The target is an NTF2-related export protein from Mycosphaerellaceae.

Target sequence: MADPAATATPFLERYFTTFDFGSRATLEGFYTSSSRLTFEDTTCTGASEIVPFLFEAPKQLEHKRAKTVVDEIGSGGNLSVLVTGLLEFGKRGTTSKFATSLVLGRKEGGTDGEERWVILSQIISISFDGSEEVDMDD

Starting nanobody, numbered sequentially along the chain: QVQLVETGGGLVQAGGSLRLSCATSGFTFSLRTVGWYRQAPGKERELVASITSRGSTKYADSVKGRFTISRDNAKNTISLEMNSLKPDDTAVYYCNILGGWSIFRDNWGQGTQVTVSS

Predicted starting complex, target first:
């Protein structure tokens, strides 16, 4: 693969556009029954757990100023992706920093001329100003 | 869509006990870490206890040994057993989801008042 970033960019644009502005039910097509998503201490397995979890995100949440780093992993054509940027929430423009790590793979049974990518593994990390959640010691 | 309803508060004398309950809906309860918070007048809301999806618990130092959090995944409920109550435990108690998207949404219920008289 000569340019992994150019390969991943259209997929990521569709993903975030769907999340931010589209029907989140259609995010199911981005995952498989064995995909994993981890957000802090929550781990979802399969689209059936992942999509309801993504629905918990507010509708007025928007990914902005994303930067993407993409690399190939292994000989199987999977892509390791890191996306970082800002999450903007609400009309007042409250923002947080986000990072999401993804492993993209080709959908099994893809045909000639139709390339389908899926998220095999995803980690989401969000940082805010540090005033909201107090973790407990001990 | 997320709903959290707290019950079980009341007036109790110091040294007494209460059990709080939180009914939840609108999210996949069994996958989430959940907890109890409290807010005394003029103070910020603070986390007092949490319980992970696997049942691991954490407590604030001020309540350790006196409070017990538990969950019932079949009923989607969270409980807080409060023993040896002190006047400093007086607050409105709230349950909520910890982590994830909760930092962007105001899911807070009305809470339940706990008042401990000396």
């Amino acid at each position: 693969m000569a340019d992994p970033a150019a390969t991943a960019t259209p997929f990521l644009e569709r993903y975030f556009t769907t999340f931010d502005f589209g029907s989140r039910a259609t995010l199911e097509g981005f995952y498989t029954s064995s995909s994993r998503l981890t957000f802090e201490d929550t781990t979802c397995t399969g689209a059936s757990e992942i999509v309801p979890f993504l629905f918990e995100a507010p509708k007025q949440l928007e990914h902005k100023r994303a930067k993407t780093v993409v690399d190939e992993i292994g000989s199987g054509g999977n892509l390791s992706v890191l996306v970082t940027g800002l999450l903007e929430f609400g009309k007042r423009g409250t923002t947080s920093k986000f990072a999401t790590s993804l492993v993209l793979g080709r959908k099994e049974g893809g045909t000639d001329g139709e390339e389908r990518w899926v998220i095999l593994s995803q980690i989401i990390s969000i940082s805010f100003d540090g005033s909201e959640e107090v973790d407990m010691d001990d | 869509q997320v709903q959290l309803v707290e019950t079980g508060g009341g007036l109790v004398q110091a040294g007494g006990s209460l059990r709080l309950s939180c009914a939840t809906s609108g999210f996949t309860f069994s996958l989430r870490t959940v907890g109890w918070y409290r807010q005394a007048p003029g103070k910020e809301r603070e986390l007092v206890a949490s319980i992970t999806s696997r049942g691991s618990t954490k407590y604030a130092d001020s309540v350790k040994g006196r409070f017990t959090i538990s969950r019932d995944n079949a009923k989607n409920t969270i409980s807080l057993e409060m023993n040896s109550l002190k006047p400093d435990d007086t607050a409105v108690y709230y349950c909520n989801i910890l982590g994830g998207w909760s930092i962007f949404r105001d899911n807070w219920g009305q809470g339940t008042q706990v008042t401990v008289s000396s």

All structures and binding effects here are computed by a model, not measured.

Trial 1. What do G100P and R105Y, both in the binder's CDR3, mean for target engagement?

Prediction: Probably weaker engagement. In the parent, meaning the best design so far, the G100 backbone hydrogen-bonds to target E40, while R105 bonds to the backbone of target E56 and rests against target P58. The variant cannot be placed reliably on the target, so contacts cannot explain the result. The starting design remains the parent.

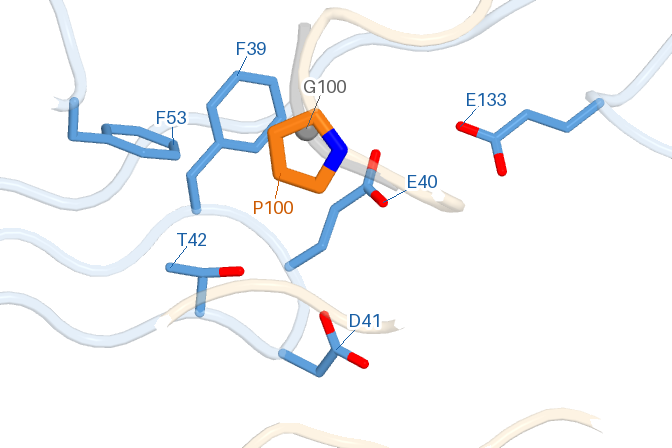
G100P near target F39, E40, D41 and F53, with the old side chain gray, the new one orange and target residues blue. Only one of the repeated predictions is pictured each time, with dashes for its possible hydrogen bonds; some don't hold up in repeat predictions, and the text doesn't count them.

Trial 2. Which way, if any, does binding move with T33P in CDR1 and S50N in CDR2?

Prediction: No clear change is expected, and the parent stays. Binder T33 hydrogen-bonds to target D41, whereas proline only grazes target T42. Neither serine nor asparagine at binder position 50 holds a lasting contact. The D41 bond appears dispensable, at least in this pairing.

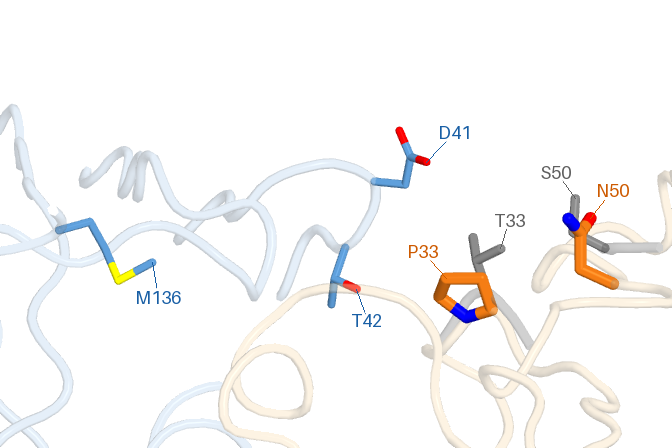
T33P and S50N with target D41, T42 and M136.

Trial 3. Does G100S in CDR3 improve binding, or is it a liability?

Prediction: It is a predicted liability and is dropped. Serine keeps the backbone bond to target E40 and adds contact with target F39 and F53. Elsewhere, binder R32 and T33 lose their hydrogen bonds to target T42 and D41, and binder W101 leaves target I124. These losses may outweigh the local gain.

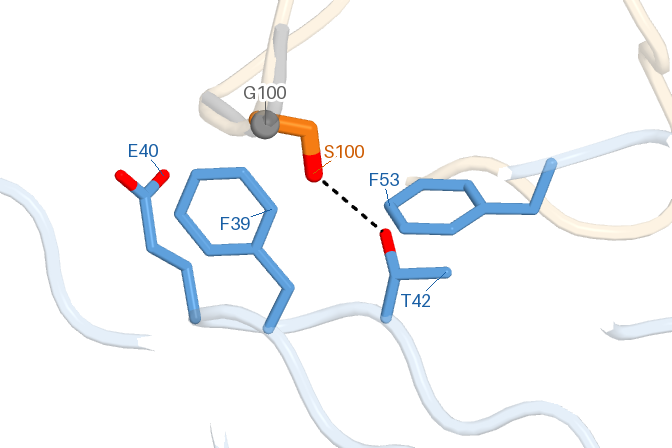
G100S with target F39, E40, T42 and F53.

Trial 4. What is the consequence of G100H for target engagement?

Prediction: Probably weaker engagement, so glycine stays. Histidine trades the backbone bond to target E40 for contact with target F53 and a hydrogen bond to target E56. The binder shifts, and its T28 gains a backbone bond to target E56 while its R32 loses the bond to target T42. Making room for the ring may pull the binder out of a more favorable position.

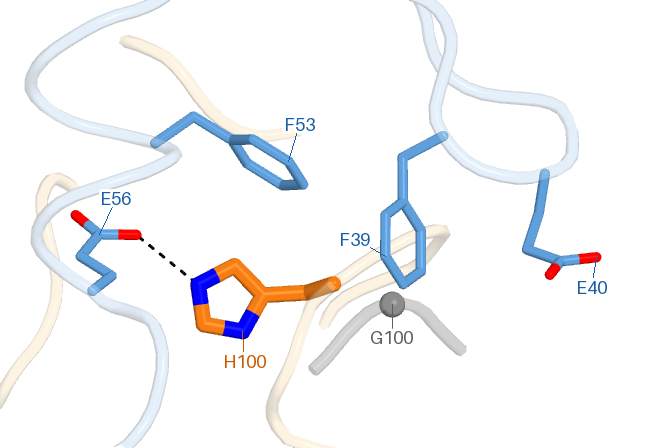
G100H with target F39, E40, F53 and E56.

Trial 5. For Y59R in CDR2 with F104G in CDR3, what is the direction of any change in binding?

Prediction: Downward; modelled binding deteriorates, and neither mutation is kept. Binder F104 nestles among target P58, L61, L87, F89, S96 and I126, a mostly hydrophobic patch, but glycine only brushes target V134 and M136. Binder R59 lacks the tyrosine's faint contact with target M136. The binder also moves, losing its CDR1 bonds to target D41 and T42. Vacating the patch is a plausible cause, though the mutations are not tested separately.

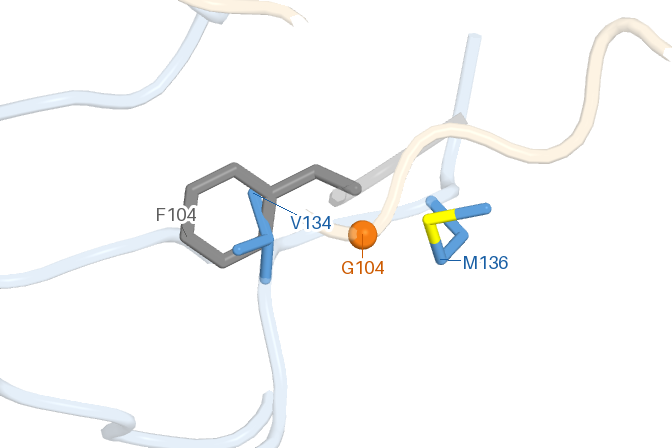
F104G with target V134 and M136, the old binder overlaid on the new pose.

Trial 6. Do F104M and R105N in CDR3 help binding or hinder it?

Prediction: They are expected to improve binding, and both enter the parent. Methionine still lies against target P58, L87, F89 and I126, giving up L61 and S96 but reaching F128. Asparagine preserves the bond to the target E56 backbone without arginine's broader packing. A flexible hydrophobic chain beside a compact polar one may fit this surface better, but neither can be credited alone.

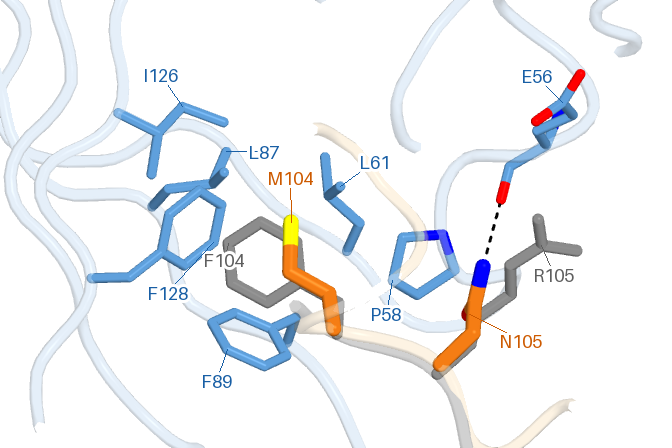
F104M and R105N with target E56, P58, L87, F89, I126 and F128.

Trial 7. How do K58N in CDR2 and M104Y in CDR3 affect target engagement?

Prediction: Engagement probably weakens, and the parent is retained. Binder K58 lies along target M136 and forms a salt bridge with target D138; the shorter, uncharged asparagine does neither. Binder Y104 keeps most of methionine's contacts but misses target L87. The lost charge pair, a rigid ring bringing a hydroxyl into a hydrophobic patch, or both could be responsible.

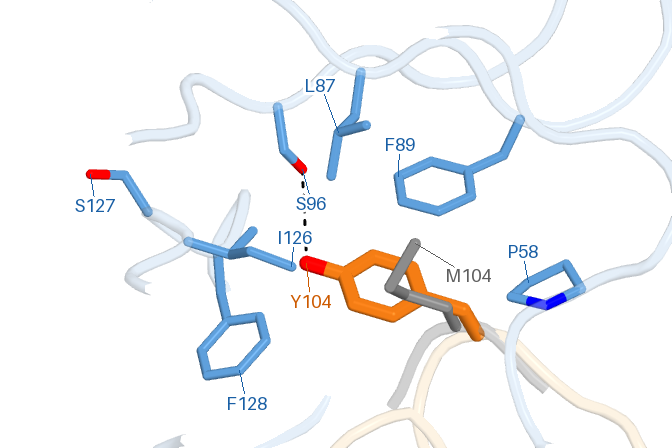
M104Y with target P58, L87, F89, I126 and F128.

Trial 8. In which direction, if any, does W101L in CDR3 take binding?

Prediction: Sharply downward; computed binding is far worse, so tryptophan stays. Binder W101 spans target F19, F39, F53, E56 and A57 and hydrogen-bonds to the target F53 backbone. Leucine reaches only target F39, F53 and A57, and its side chain cannot donate a hydrogen bond. This pocket seems to need the broad indole ring, beyond simple hydrophobicity.

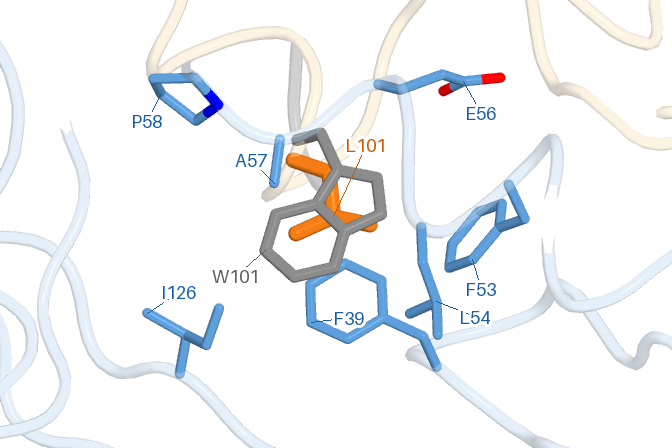
W101L with target F39, F53, E56 and A57.

Trial 9. Is S30R in CDR1 an improvement or a liability?

Prediction: It improves modelled binding and joins the parent. Binder S30 has no stable partner, whereas arginine forms a salt bridge with E49 on a target helix. The long, positive side chain likely helps by reaching an acidic group while leaving the other contacts intact.

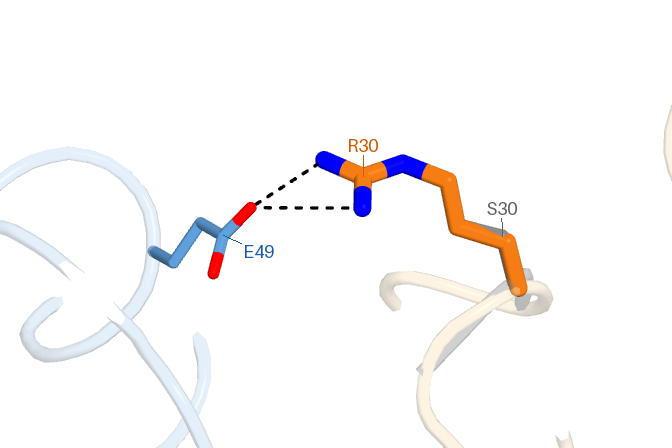
S30R with target E49.

Trial 10. What follows for target engagement from R32K in CDR1 and G100I in CDR3?

Prediction: Probably much weaker engagement, and both are discarded. Lysine keeps arginine's salt bridge to target E56 and contact with F53, but loses the bond to target T42. Isoleucine exchanges the backbone bond to target E40 for packing against target F39, F89, I126 and F128. Binder T33 and W101 also lose their hydrogen bonds, although binder T28 gains bonds to target E56. Disrupted polar anchoring may explain the drop, which cannot be assigned to either mutation alone.

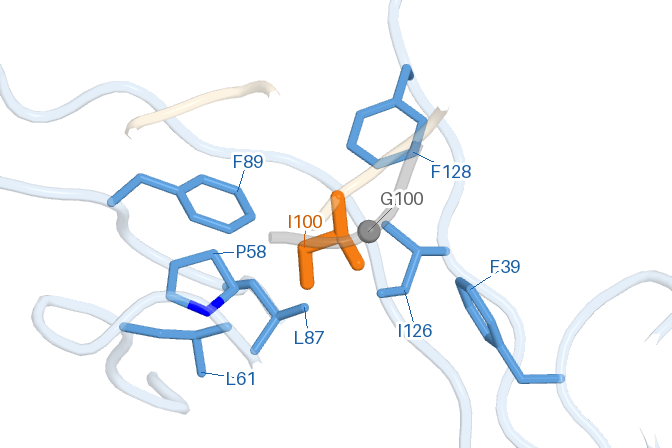
G100I with target F39, F89, I126 and F128, the old binder overlaid on the new pose.

Trial 11. For the F27Y variant in CDR1, does binding move up, down or neither?

Prediction: No directional change is expected, and F27 stays. Phenylalanine rests on target E56, while tyrosine only skims target P52. Neighboring binder T28 picks up target P52, F53 and E56, and binder W101 loses target F19. The gains and losses may roughly cancel.

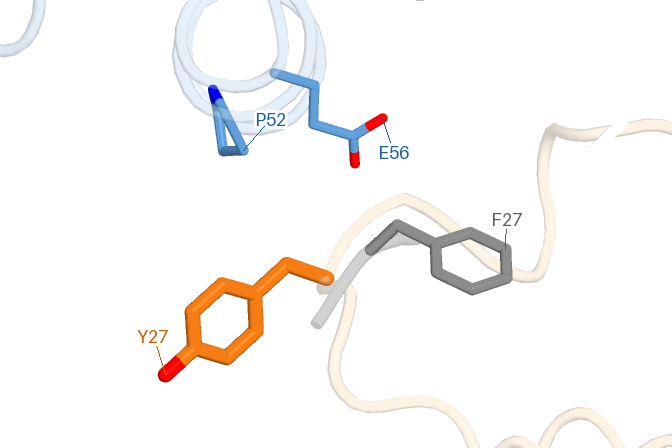
F27Y with target P52 and E56.

Trial 12. Does G100V in CDR3 improve binding, or is it a liability?

Prediction: It is predicted to improve binding and is carried forward. Valine retains glycine's backbone bond to target E40 and adds packing against target E40, I126 and F128. Binder I103 reaches target S131, and binder W101 gains target P58 while losing its bond to the F53 backbone and its contact with F19.

Valine may be just large enough to add hydrophobic contact without disturbing the bonds to target E40, D41 and T42. The serine, histidine and isoleucine variants each lose part of that network, although they arise from earlier parents or carry another mutation.

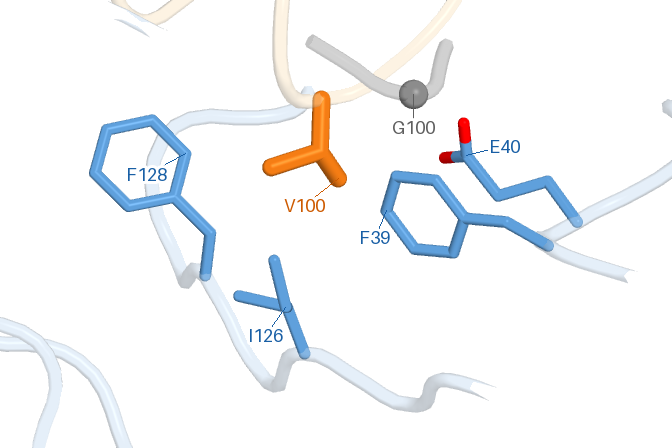
G100V with target F39, E40, I126 and F128.

Trial 13. What does K58Y in CDR2 do to target engagement?

Prediction: Probably no change, so lysine remains. Binder K58 lies against target M136, D137 and D138, and tyrosine holds none of them. Binder L47 and I103 lose target M136 and S131, respectively, but binder D61 also escapes the like charge of target D137. That relief may offset the losses, or the target's tail may simply contribute little.

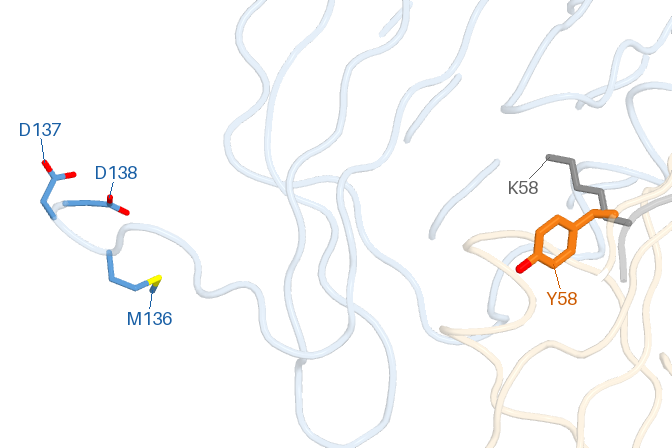
K58Y with target M136, D137 and D138.

Trial 14. Which way, if any, does L31D in CDR1 move binding?

Prediction: Steeply downward; predicted binding is far worse, and leucine stays. Binder L31 leans on target E49, whereas aspartate finds no lasting partner. The pose shifts, and binder F27, R30 and R32 lose their respective packing with target E56, salt bridge to E49 and hydrogen bond to T42. Binder W101 regains its bond to target F53, evidently too little to compensate. Repulsion between the new carboxylate and target E49 plausibly dislodges CDR1.

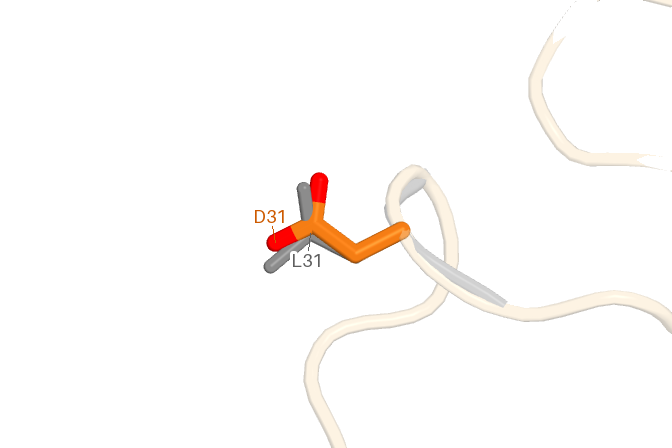
L31D, with the old binder overlaid on the new pose and no target residue drawn.

Trial 15. Is L98A in CDR3 a benefit or a liability for binding?

Prediction: It is a likely liability and is not kept. Leucine only just reaches target E133, and alanine only just reaches target E40, so direct contacts explain little. Binder V100 stops packing against target E40, and binder K58 loses target M136, suggesting that L98 helps position other binder residues.

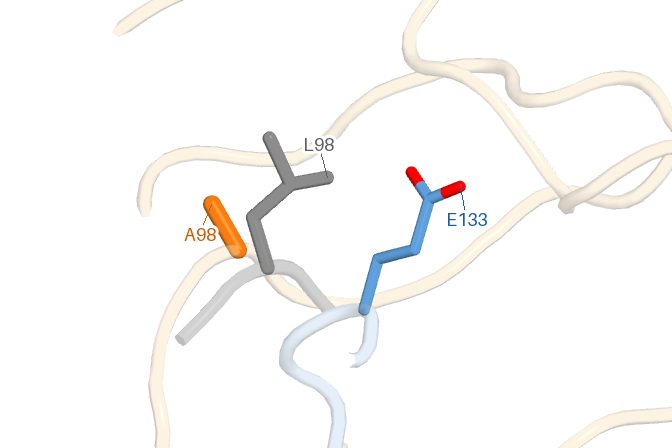
L98A with target E133.

The best design overall carries S30R, G100V, F104M and R105N. It is predicted to bind far better than the starting nanobody, with a confidently modelled interface.

Final sequence: QVQLVETGGGLVQAGGSLRLSCATSGFTFRLRTVGWYRQAPGKERELVASITSRGSTKYADSVKGRFTISRDNAKNTISLEMNSLKPDDTAVYYCNILGVWSIMNDNWGQGTQVTVSS

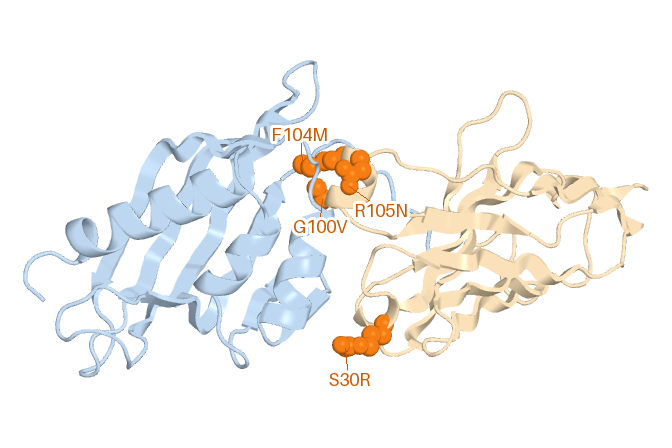
The final complex, with the target pale blue, the binder pale orange and side chains that differ from the start as orange spheres.

The predictions favor a binder whose CDR3 covers the target's hydrophobic surface with well-sized side chains. That means tryptophan at 101 against target F39, F53 and A57, and valine at 100 reaching target I126 and F128 while its backbone holds E40. Methionine at 104, against target P58, F89 and F128, is favored together with asparagine at 105, which bonds to the target E56 backbone.

In CDR1, they favor arginines at 30 and 32 opposite acidic target E49 and E56, with leucine at 31 between them. Binder positions 27, 33, 50 and 58 tolerate at least some change. The modelled results argue against a negative charge at binder position 31, shrinking W101 or L98, stripping the side chain from 104, and residues at 100 that disturb the hydrogen bonds to target E40, D41 and T42.